# An antibody Fv against antibiotic biosynthesis monooxygenase

A lone tryptophan sits on a strand of this target, an antibiotic biosynthesis monooxygenase from Actinomycetes, beside a helical stretch rich in arginine. The binder, an antibody Fv, spans both. All structures and outcomes here come from computation, and none from measurement.

Target sequence: MARFVEGLYFDFDGDALSVVCHRRAGAADAVRELLARHAAASCAEPGCLQFDAHQGIGNPDEFALVERYESQAAFAEHRRTRHFRRNVETELVVLLTAHSWTVFGPAL

Starting binder: VH: QVQLVQSGAEVKKPGASVKVSCKASGYSALMYSDVWVRQAPGQGLEWMGDLKDFPPEVFYSENFKGRVTMTRDTSTSTVYMELSSLRSEDTAVYYCARVESGREQKIHWGQGTLVTVSS VL: DIQMTQSPSSLSASVGDRVTITCQASQDIEDELSWYQQKPGKAPKLLIYYAGNLADGVPSRFSGSGSGQDYTLTISSLQPEDFATYYCLQTDSYPPTFGQGTKLEIK

Structure prediction before any mutation:
Amino acid sequence: MARFVEGLYFDFDGDALSVVCHRRAGAADAVRELLARHAAASCAEPGCLQFDAHQGIGNPDEFALVERYESQAAFAEHRRTRHFRRNVETELVVLLTAHSWTVFGPAL
Amino acid sequence: QVQLVQSGAEVKKPGASVKVSCKASGYSALMYSDVWVRQAPGQGLEWMGDLKDFPPEVFYSENFKGRVTMTRDTSTSTVYMELSSLRSEDTAVYYCARVESGREQKIHWGQGTLVTVSS
Amino acid sequence: DIQMTQSPSSLSASVGDRVTITCQASQDIEDELSWYQQKPGKAPKLLIYYAGNLADGVPSRFSGSGSGQDYTLTISSLQPEDFATYYCLQTDSYPPTFGQGTKLEIK
Repeated sequence: MARFVEGLYFDFDGDALSVVCHRRAGAADAVRELLARHAAASCAEPGCLQFDAHQGIGNPDEFALVERYESQAAFAEHRRTRHFRRNVETELVVLLTAHSWTVFGPAL
Repeated sequence: QVQLVQSGAEVKKPGASVKVSCKASGYSALMYSDVWVRQAPGQGLEWMGDLKDFPPEVFYSENFKGRVTMTRDTSTSTVYMELSSLRSEDTAVYYCARVESGREQKIHWGQGTLVTVSS
Repeated sequence: DIQMTQSPSSLSASVGDRVTITCQASQDIEDELSWYQQKPGKAPKLLIYYAGNLADGVPSRFSGSGSGQDYTLTISSLQPEDFATYYCLQTDSYPPTFGQGTKLEIK
């Protein structure tokens, strides 16, 4: 089982957050589509400053999410959205072998 | 096959605090949420809040925010709900539940803990 | 908050009857609706999730239907063990909210 790799997050006004996901073998197309849909929905949130999803070059089974939010409260609201529950908690989780997260401060 | 076992019944006076434990055992999904729900005698079910495990975050009902604290002790696989400044209307059965993430909704309930607040 | 209104509040029926219980949300909840059964002194038991999916171990006489704001739980042939209180729950928007419950009693 592959491990999640920590992503990179920058926030002008608050803490950085990154989420890294590893997909199950053979699920790459499904993960790419889910992450594209989730990024679009997340970027529409008032408190979301950045939501980018990336596929690993050296390891195409790795995916990284770079997320920035106005505040911790904005991130909490993100976690309560319909698209978070549907895209992440219902759909994405069954395509992964592992996940991890790290919070970063603002860009230096 | 997650099993949740809650601490025993409690009798408290108004103004006190109560801390109910919920010990999890068995296999859990990659992601899950622990939920607290209460039910006053003869009444319906009321959501109190939930703890998400990835990243850790707690969401409280506004009806209880300021009086309720929910925490997780990962070393003992135990979730706690503490309710302070108890009132007689807080008399209820308090349930914990674990909701596993995934396409199928899987939920595991504790047996419930009766908290009686009487003067 | 999304209000969930169940109908009827109570219902009397005989073993073998077909029973329907409805739940109306104050706004579209996009099938984020589950049904629970609760017997006195017991924790709730999940019956239906996502409006129409039968939970593991639940008898096939239970079914769910509906969309948007209007959802229905059906028991096709009532059994003695089905006398209980039934709740709907929406999880589309925070806070999650339960319906007020429907008590199903033996006639």

Binder residues carry H: for the heavy chain or L: for the light chain, numbered sequentially along each. Unprefixed residues belong to the target. Each mutant is built on the running best and compared with it.

## The tryptophan and the arginine-rich helix

Swapping H:Phe54 to Ser, L:Glu30 to Tyr and L:Thr91 to Ser renders the binder more potent in prediction, and this mutant becomes the running best. In CDR-H2, H:Ser54 keeps Trp101 but gives up the ring's packing against Val19, His99 and Ser100. In CDR-L1, L:Tyr30 still lies against Arg82 but forfeits salt bridges to Arg82 and Arg86. L:Ser91 preserves a backbone hydrogen bond with Arg85. These contacts do not explain the gain, and no single swap can claim it.

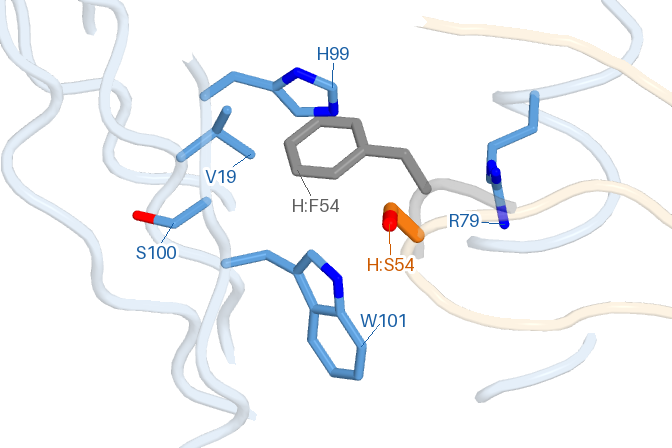
H:Phe54 to Ser, with the old side chain gray, the new one orange, and target residues Val19, Arg79, His99, Ser100 and Trp101 blue. These views use one predicted model apiece and draw its polar contacts as dashes; some don't hold up in repeat predictions, and the text doesn't count them.

The combination of H:Pro55 to His, H:Gly102 to Asp and L:Tyr30 to Arg yields a far looser predicted binder, with no reliable placement on the target. H:Pro55 normally touches Phe75, Arg79 and Trp101, while H:Gly102 in CDR-H3 bonds backbone to backbone with Glu89. Both new charges approach like charges, so repulsion may contribute.

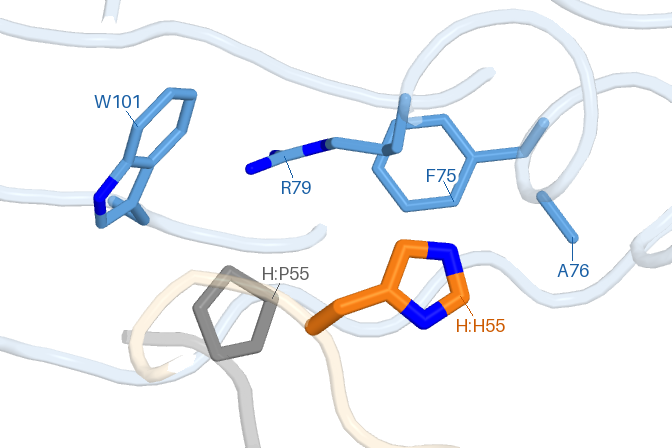
H:Pro55 to His, near Phe75, Ala76, Arg79 and Trp101.

Were the binder to take on H:Leu30 to Ala, H:Gly102 to Pro and L:Tyr30 to Phe, the expected result would be a large loss of binding. The model cannot settle on a complex. Alanine shortens a CDR-H1 side chain that covers Val93, Leu96, Ala98 and His99, proline removes a backbone NH beside Glu89, and phenylalanine drops a hydroxyl near Arg82. Their effects cannot be separated.

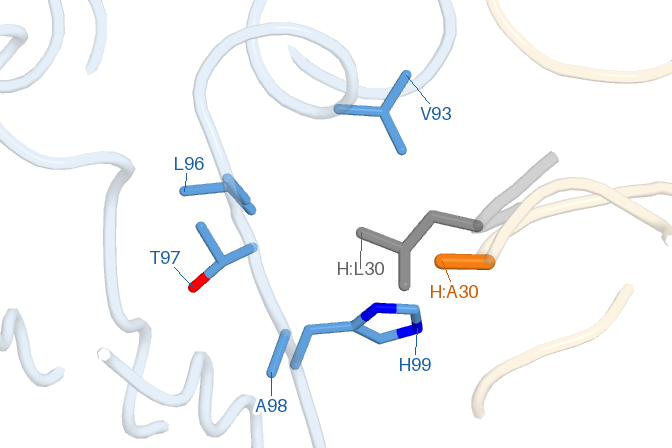
H:Leu30 to Ala, near Val93, Leu96, Ala98 and His99.

Here's the takeaway for H:Lys52 to Val, H:Phe59 to Asp and L:Asp92 to Glu: predicted binding deteriorates sharply. Again the docking is uncertain. The swaps remove a lysine paired with Glu89, replace a ring resting on Arg80, and lengthen the CDR-L3 acid that bridges Arg82 and Arg85. Any of these could matter.

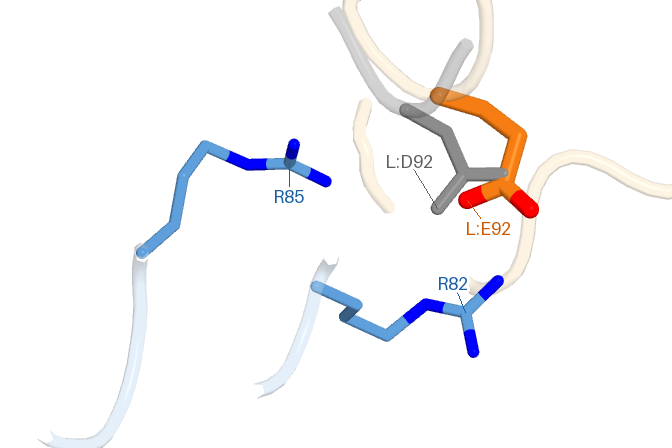
L:Asp92 to Glu, laid onto the earlier design's pose beside Arg82 and Arg85.

## CDR-H3 and the helical glutamates

H:Arg103 to Leu leaves the binder about as potent as before in the model, and is not kept. Leucine retains the contacts with Thr90 and Val94 but loses the salt bridge to Glu91, suggesting that this charge pair adds little.

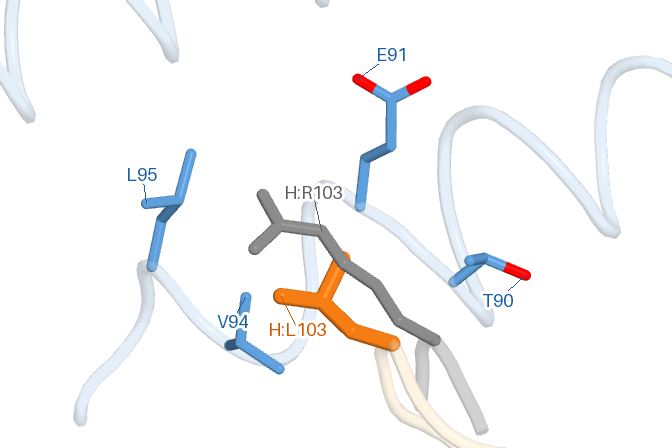
H:Arg103 to Leu, near Thr90, Glu91, Val94 and Leu95.

H:Ser101 to Lys yields a tighter predicted binder and joins the running best. Serine merely touches Glu89 and Val93. Lysine gives up Val93 but forms a salt bridge with Glu89, the likely source of the gain.

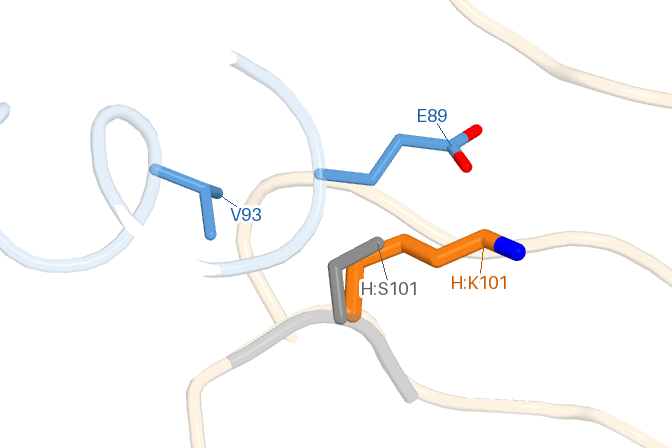
H:Ser101 to Lys, beside Glu89 and Val93.

## Around Arg79, Arg85 and Glu89

With H:Pro55 to Gln, the computed result is a loss of binding. Glutamine still reaches Arg79 and Trp101, but contact with Leu8 and Phe75 disappears, as do the backbone hydrogen bonds from H:Asp53 and this position to Arg79. Proline's ring probably both fills this spot and shapes the loop.

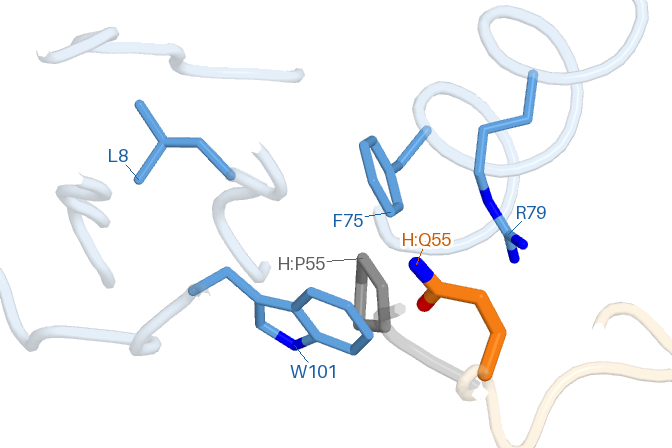
H:Pro55 to Gln, among Leu8, Phe75, Arg79 and Trp101.

For H:Lys52 to Arg, H:Gly102 to Glu and L:Asp92 to Asn, the takeaway is that modelled binding falls steeply. No dependable complex emerges. Arginine keeps the charge facing Glu89 but adds bulk, glutamate puts an acid beside Glu89, and asparagine neutralizes the partner of Arg82 and Arg85.

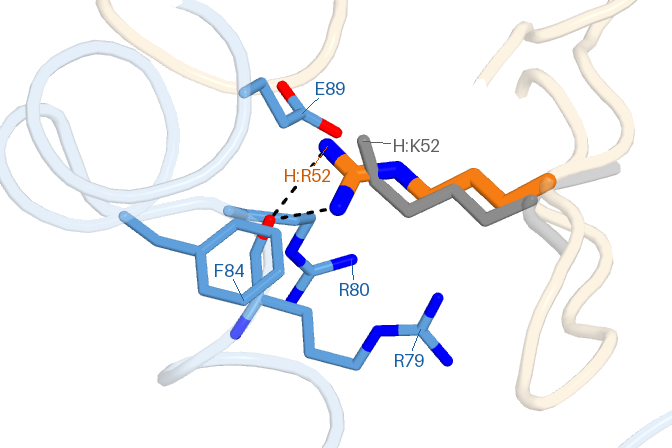
H:Lys52 to Arg, near Arg79, Arg80, Phe84 and Glu89.

L:Asp92 to Val alone renders the binder far less potent in prediction. Valine touches Arg82 and keeps the backbone hydrogen bond with Arg85, but the salt bridges to both vanish. The negative charge appears central here.

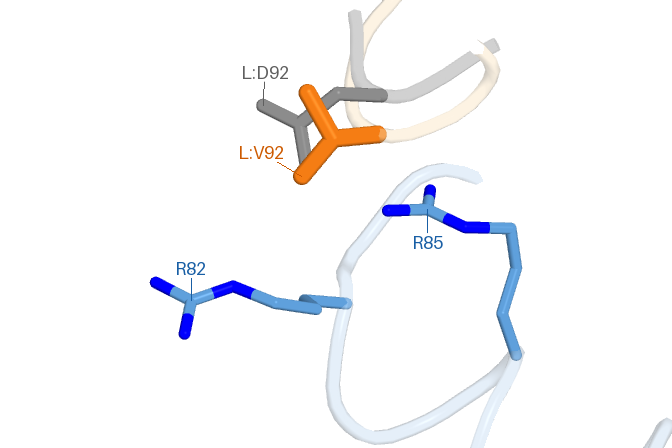
L:Asp92 to Val, beside Arg82 and Arg85.

Applied to the running best, H:Lys101 to Arg yields a looser modelled binder. Arginine keeps both the packing and the salt bridge with Glu89, so the contacts leave the drop unexplained. Positive charge alone is apparently insufficient.

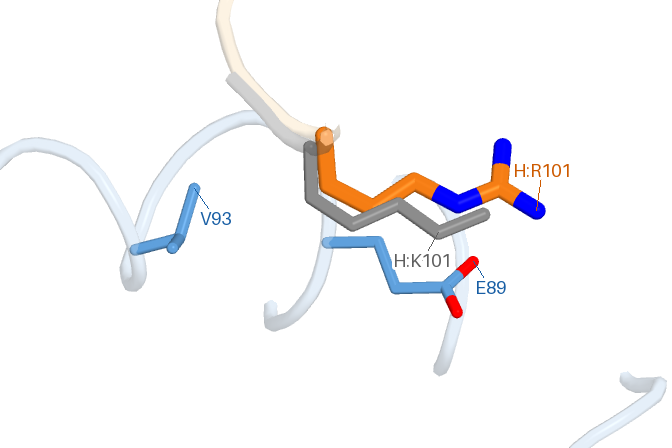
H:Lys101 to Arg, beside Glu89 and Val93.

## CDR-H2 and its neighbors

Were the binder to adopt H:Ser54 to Gly and H:Phe59 to Leu, predicted binding would hardly change, so the running best stands. Serine only grazes the Trp101 region, leaving glycine little to lose. H:Leu59 keeps Arg80 but not Ala76, while H:Glu57 gains a salt bridge to Arg80 that may compensate.

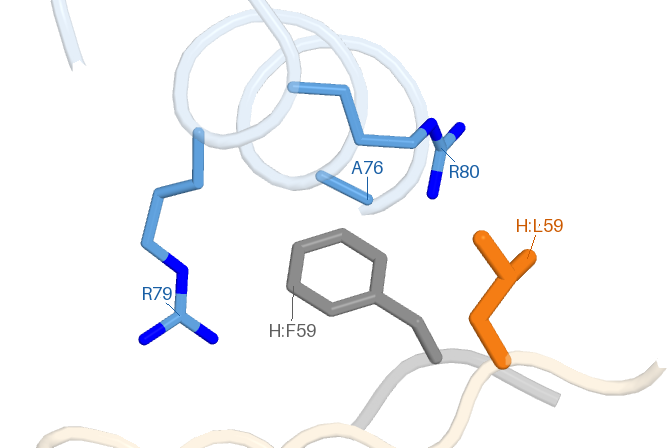
H:Phe59 to Leu, near Ala76, Arg79 and Arg80.

The takeaway for H:Phe59 to Leu with H:Gly102 to Asp is that predicted binding deteriorates. Leucine again loses Ala76. Aspartate keeps the backbone bond to Glu89 but brings a like charge nearby. Since the previous mutant tolerates leucine, aspartate is the likelier cause, though it is not tested alone.

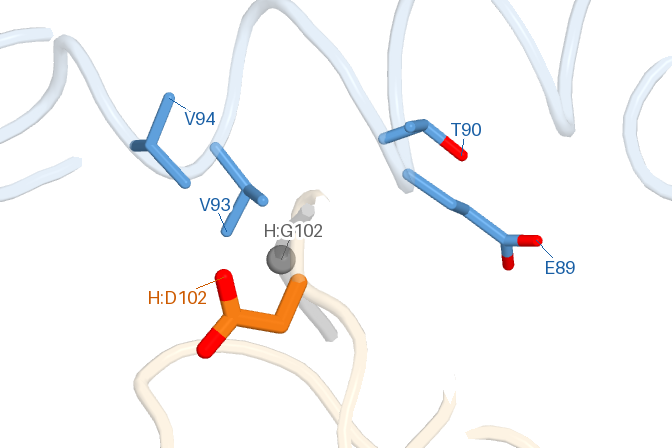
H:Gly102 to Asp, near Glu89, Thr90, Val93 and Val94.

H:Ser54 back to Phe, together with H:Glu57 to Leu, makes the binder more potent in the model, and both swaps are carried forward. The ring again covers Val19, His99, Ser100 and Trp101. H:Leu57 lies against Phe75, Ala76 and Arg79 as glutamate does, without its salt bridge to Arg79. H:Lys52 also loses its bridge to Glu89. Added nonpolar packing plausibly outweighs these losses, with the credit belonging to the pair.

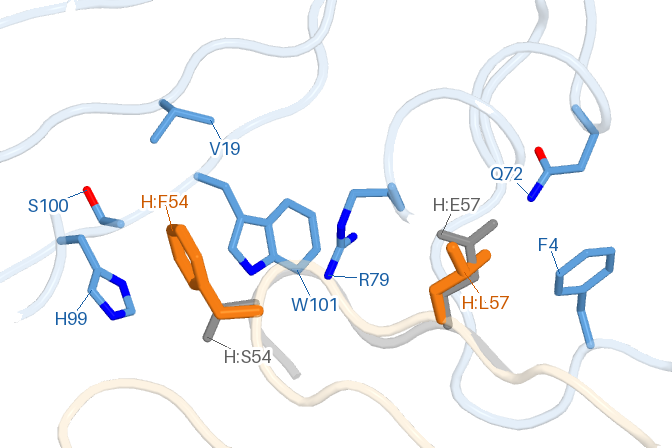
H:Glu57 to Leu and H:Ser54 to Phe, with Val19, Gln72, Arg79, His99 and Trp101.

Combining H:Pro55 to Ala with H:Leu57 to Ile yields a looser predicted binder. Isoleucine keeps leucine's partners, but alanine loses proline's contact with Leu17, and neighboring H:Pro56 comes away from Gly7 and Leu8. A shift in the loop may be responsible, and either swap could cause it.

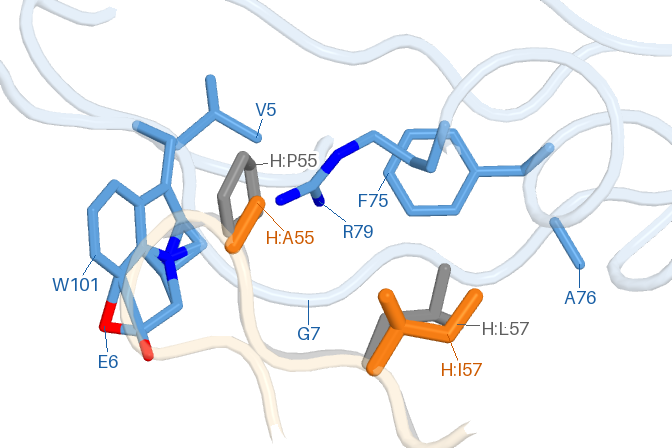
H:Leu57 to Ile and H:Pro55 to Ala, near Gly7, Phe75, Ala76, Arg79 and Trp101.

## The Val93 patch and the adjoining helix

Should the binder take on H:Leu30 to Gln, H:Lys101 to Glu and L:Asp92 to Glu, a large loss of binding is predicted. Glutamine hydrogen-bonds to His99 but abandons Val93, Leu96 and Thr97. H:Glu101 turns attraction to Glu89 into likely repulsion. L:Glu92 keeps its salt bridges, so suspicion falls mainly on the heavy-chain swaps.

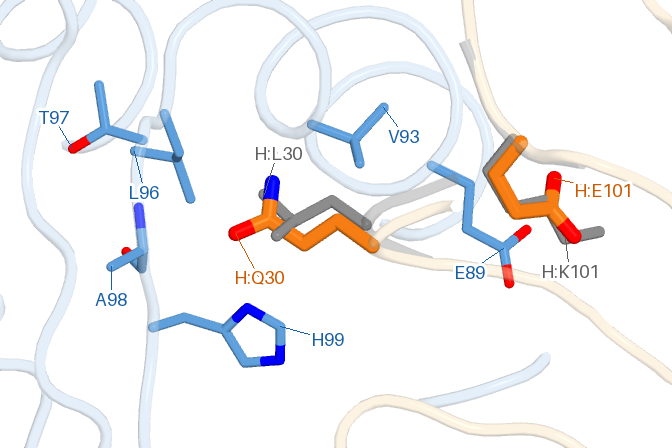
H:Leu30 to Gln and H:Lys101 to Glu, with Glu89, Val93, Leu96, Thr97 and His99.

Here's the takeaway for H:Leu30 to Val: computed binding weakens. Valine keeps Val93 and the backbone hydrogen bond with His99, but no longer rests against Leu96, Thr97 or His99. This patch seems to need leucine's reach as well as its nonpolar character.

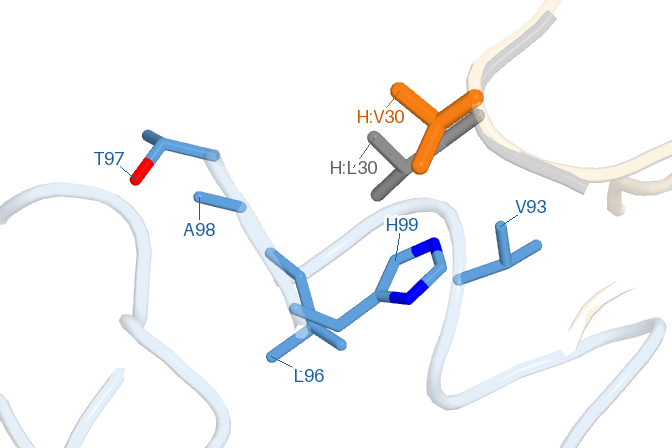
H:Leu30 to Val, near Val93, Leu96, Thr97 and His99.

H:Gly102 to Tyr renders the binder far less potent in prediction. The ring finds Val94, but the backbone bond to Glu89 breaks, and H:Phe54 loses Ser100 and Trp101. Glycine probably permits a close approach that larger residues disturb, consistent with every mutant that replaces it.

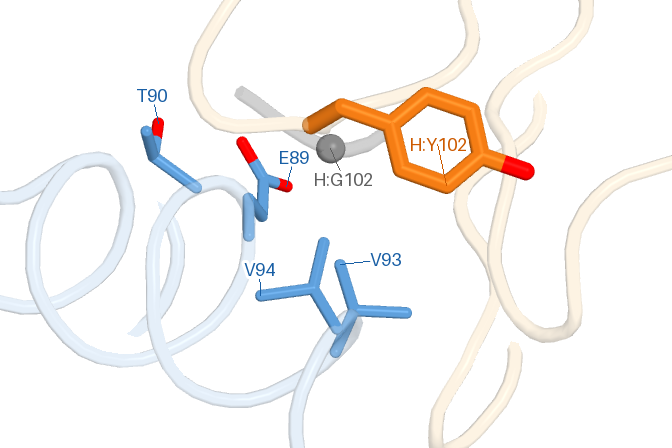
H:Gly102 to Tyr, near Glu89, Thr90, Val93 and Val94.

H:Lys101 to Asn with L:Glu32 to Asp yields a looser modelled binder. Asparagine touches Glu89 without a salt bridge. The shorter CDR-L1 acid holds Arg85 but loses Arg86, and L:Asp92 also lets go of Arg85. Weaker charge pairing on either chain could explain the decline.

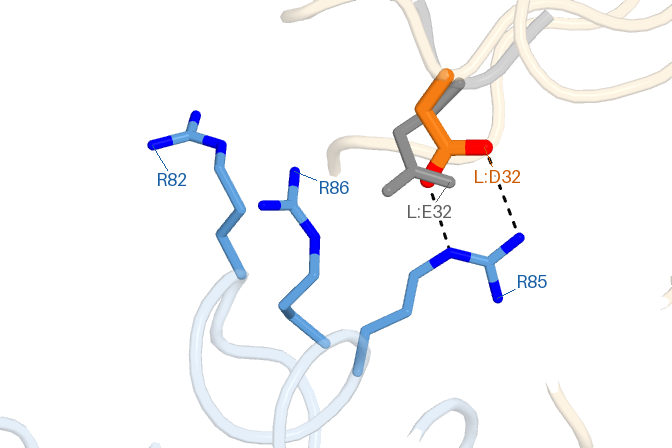
L:Glu32 to Asp, beside Arg82, Arg85 and Arg86.

## What the target wants

The best design overall is the mutant that introduces H:Leu57 and restores H:Phe54. It also carries H:Lys101, L:Tyr30 and L:Ser91. Its interface is confidently modelled, and its predicted binding is far better than the starting binder's.

Final binder: VH: QVQLVQSGAEVKKPGASVKVSCKASGYSALMYSDVWVRQAPGQGLEWMGDLKDFPPLVFYSENFKGRVTMTRDTSTSTVYMELSSLRSEDTAVYYCARVEKGREQKIHWGQGTLVTVSS VL: DIQMTQSPSSLSASVGDRVTITCQASQDIYDELSWYQQKPGKAPKLLIYYAGNLADGVPSRFSGSGSGQDYTLTISSLQPEDFATYYCLQSDSYPPTFGQGTKLEIK

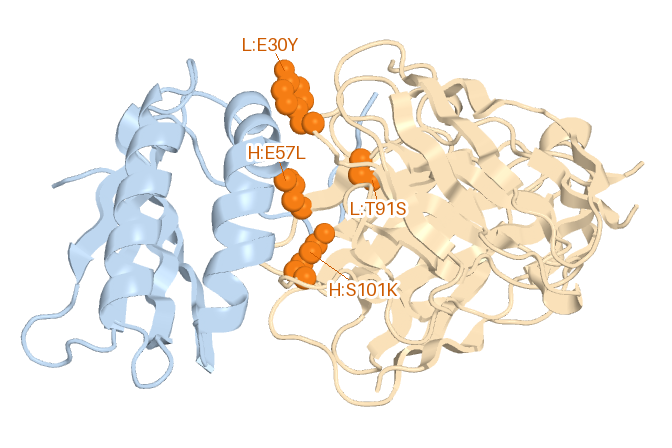
The whole final complex, with the target pale blue, the binder pale orange, and side chains that differ from the start as orange spheres.

The predictions favor charge matching along the helix: an acid at L:92 for Arg82 and Arg85, and lysine specifically at H:101 for Glu89. Next door, they favor glycine at H:102, whose backbone meets Glu89. Toward the strands they favor nonpolar packing, with leucine at H:30 over Val93 and Leu96, and proline at H:55 against Trp101. Support for H:Phe54 with H:Leu57, and for glutamate at L:32, comes only from combined swaps.

Not every salt bridge appears necessary, since those of H:Arg103, H:Glu57 and L:Glu30 can go without a net predicted cost in the mutants tried. The changes to avoid are removing the charge at L:92, adding bulk at H:102, placing acids near Glu89, shortening H:Leu30 and replacing H:Pro55.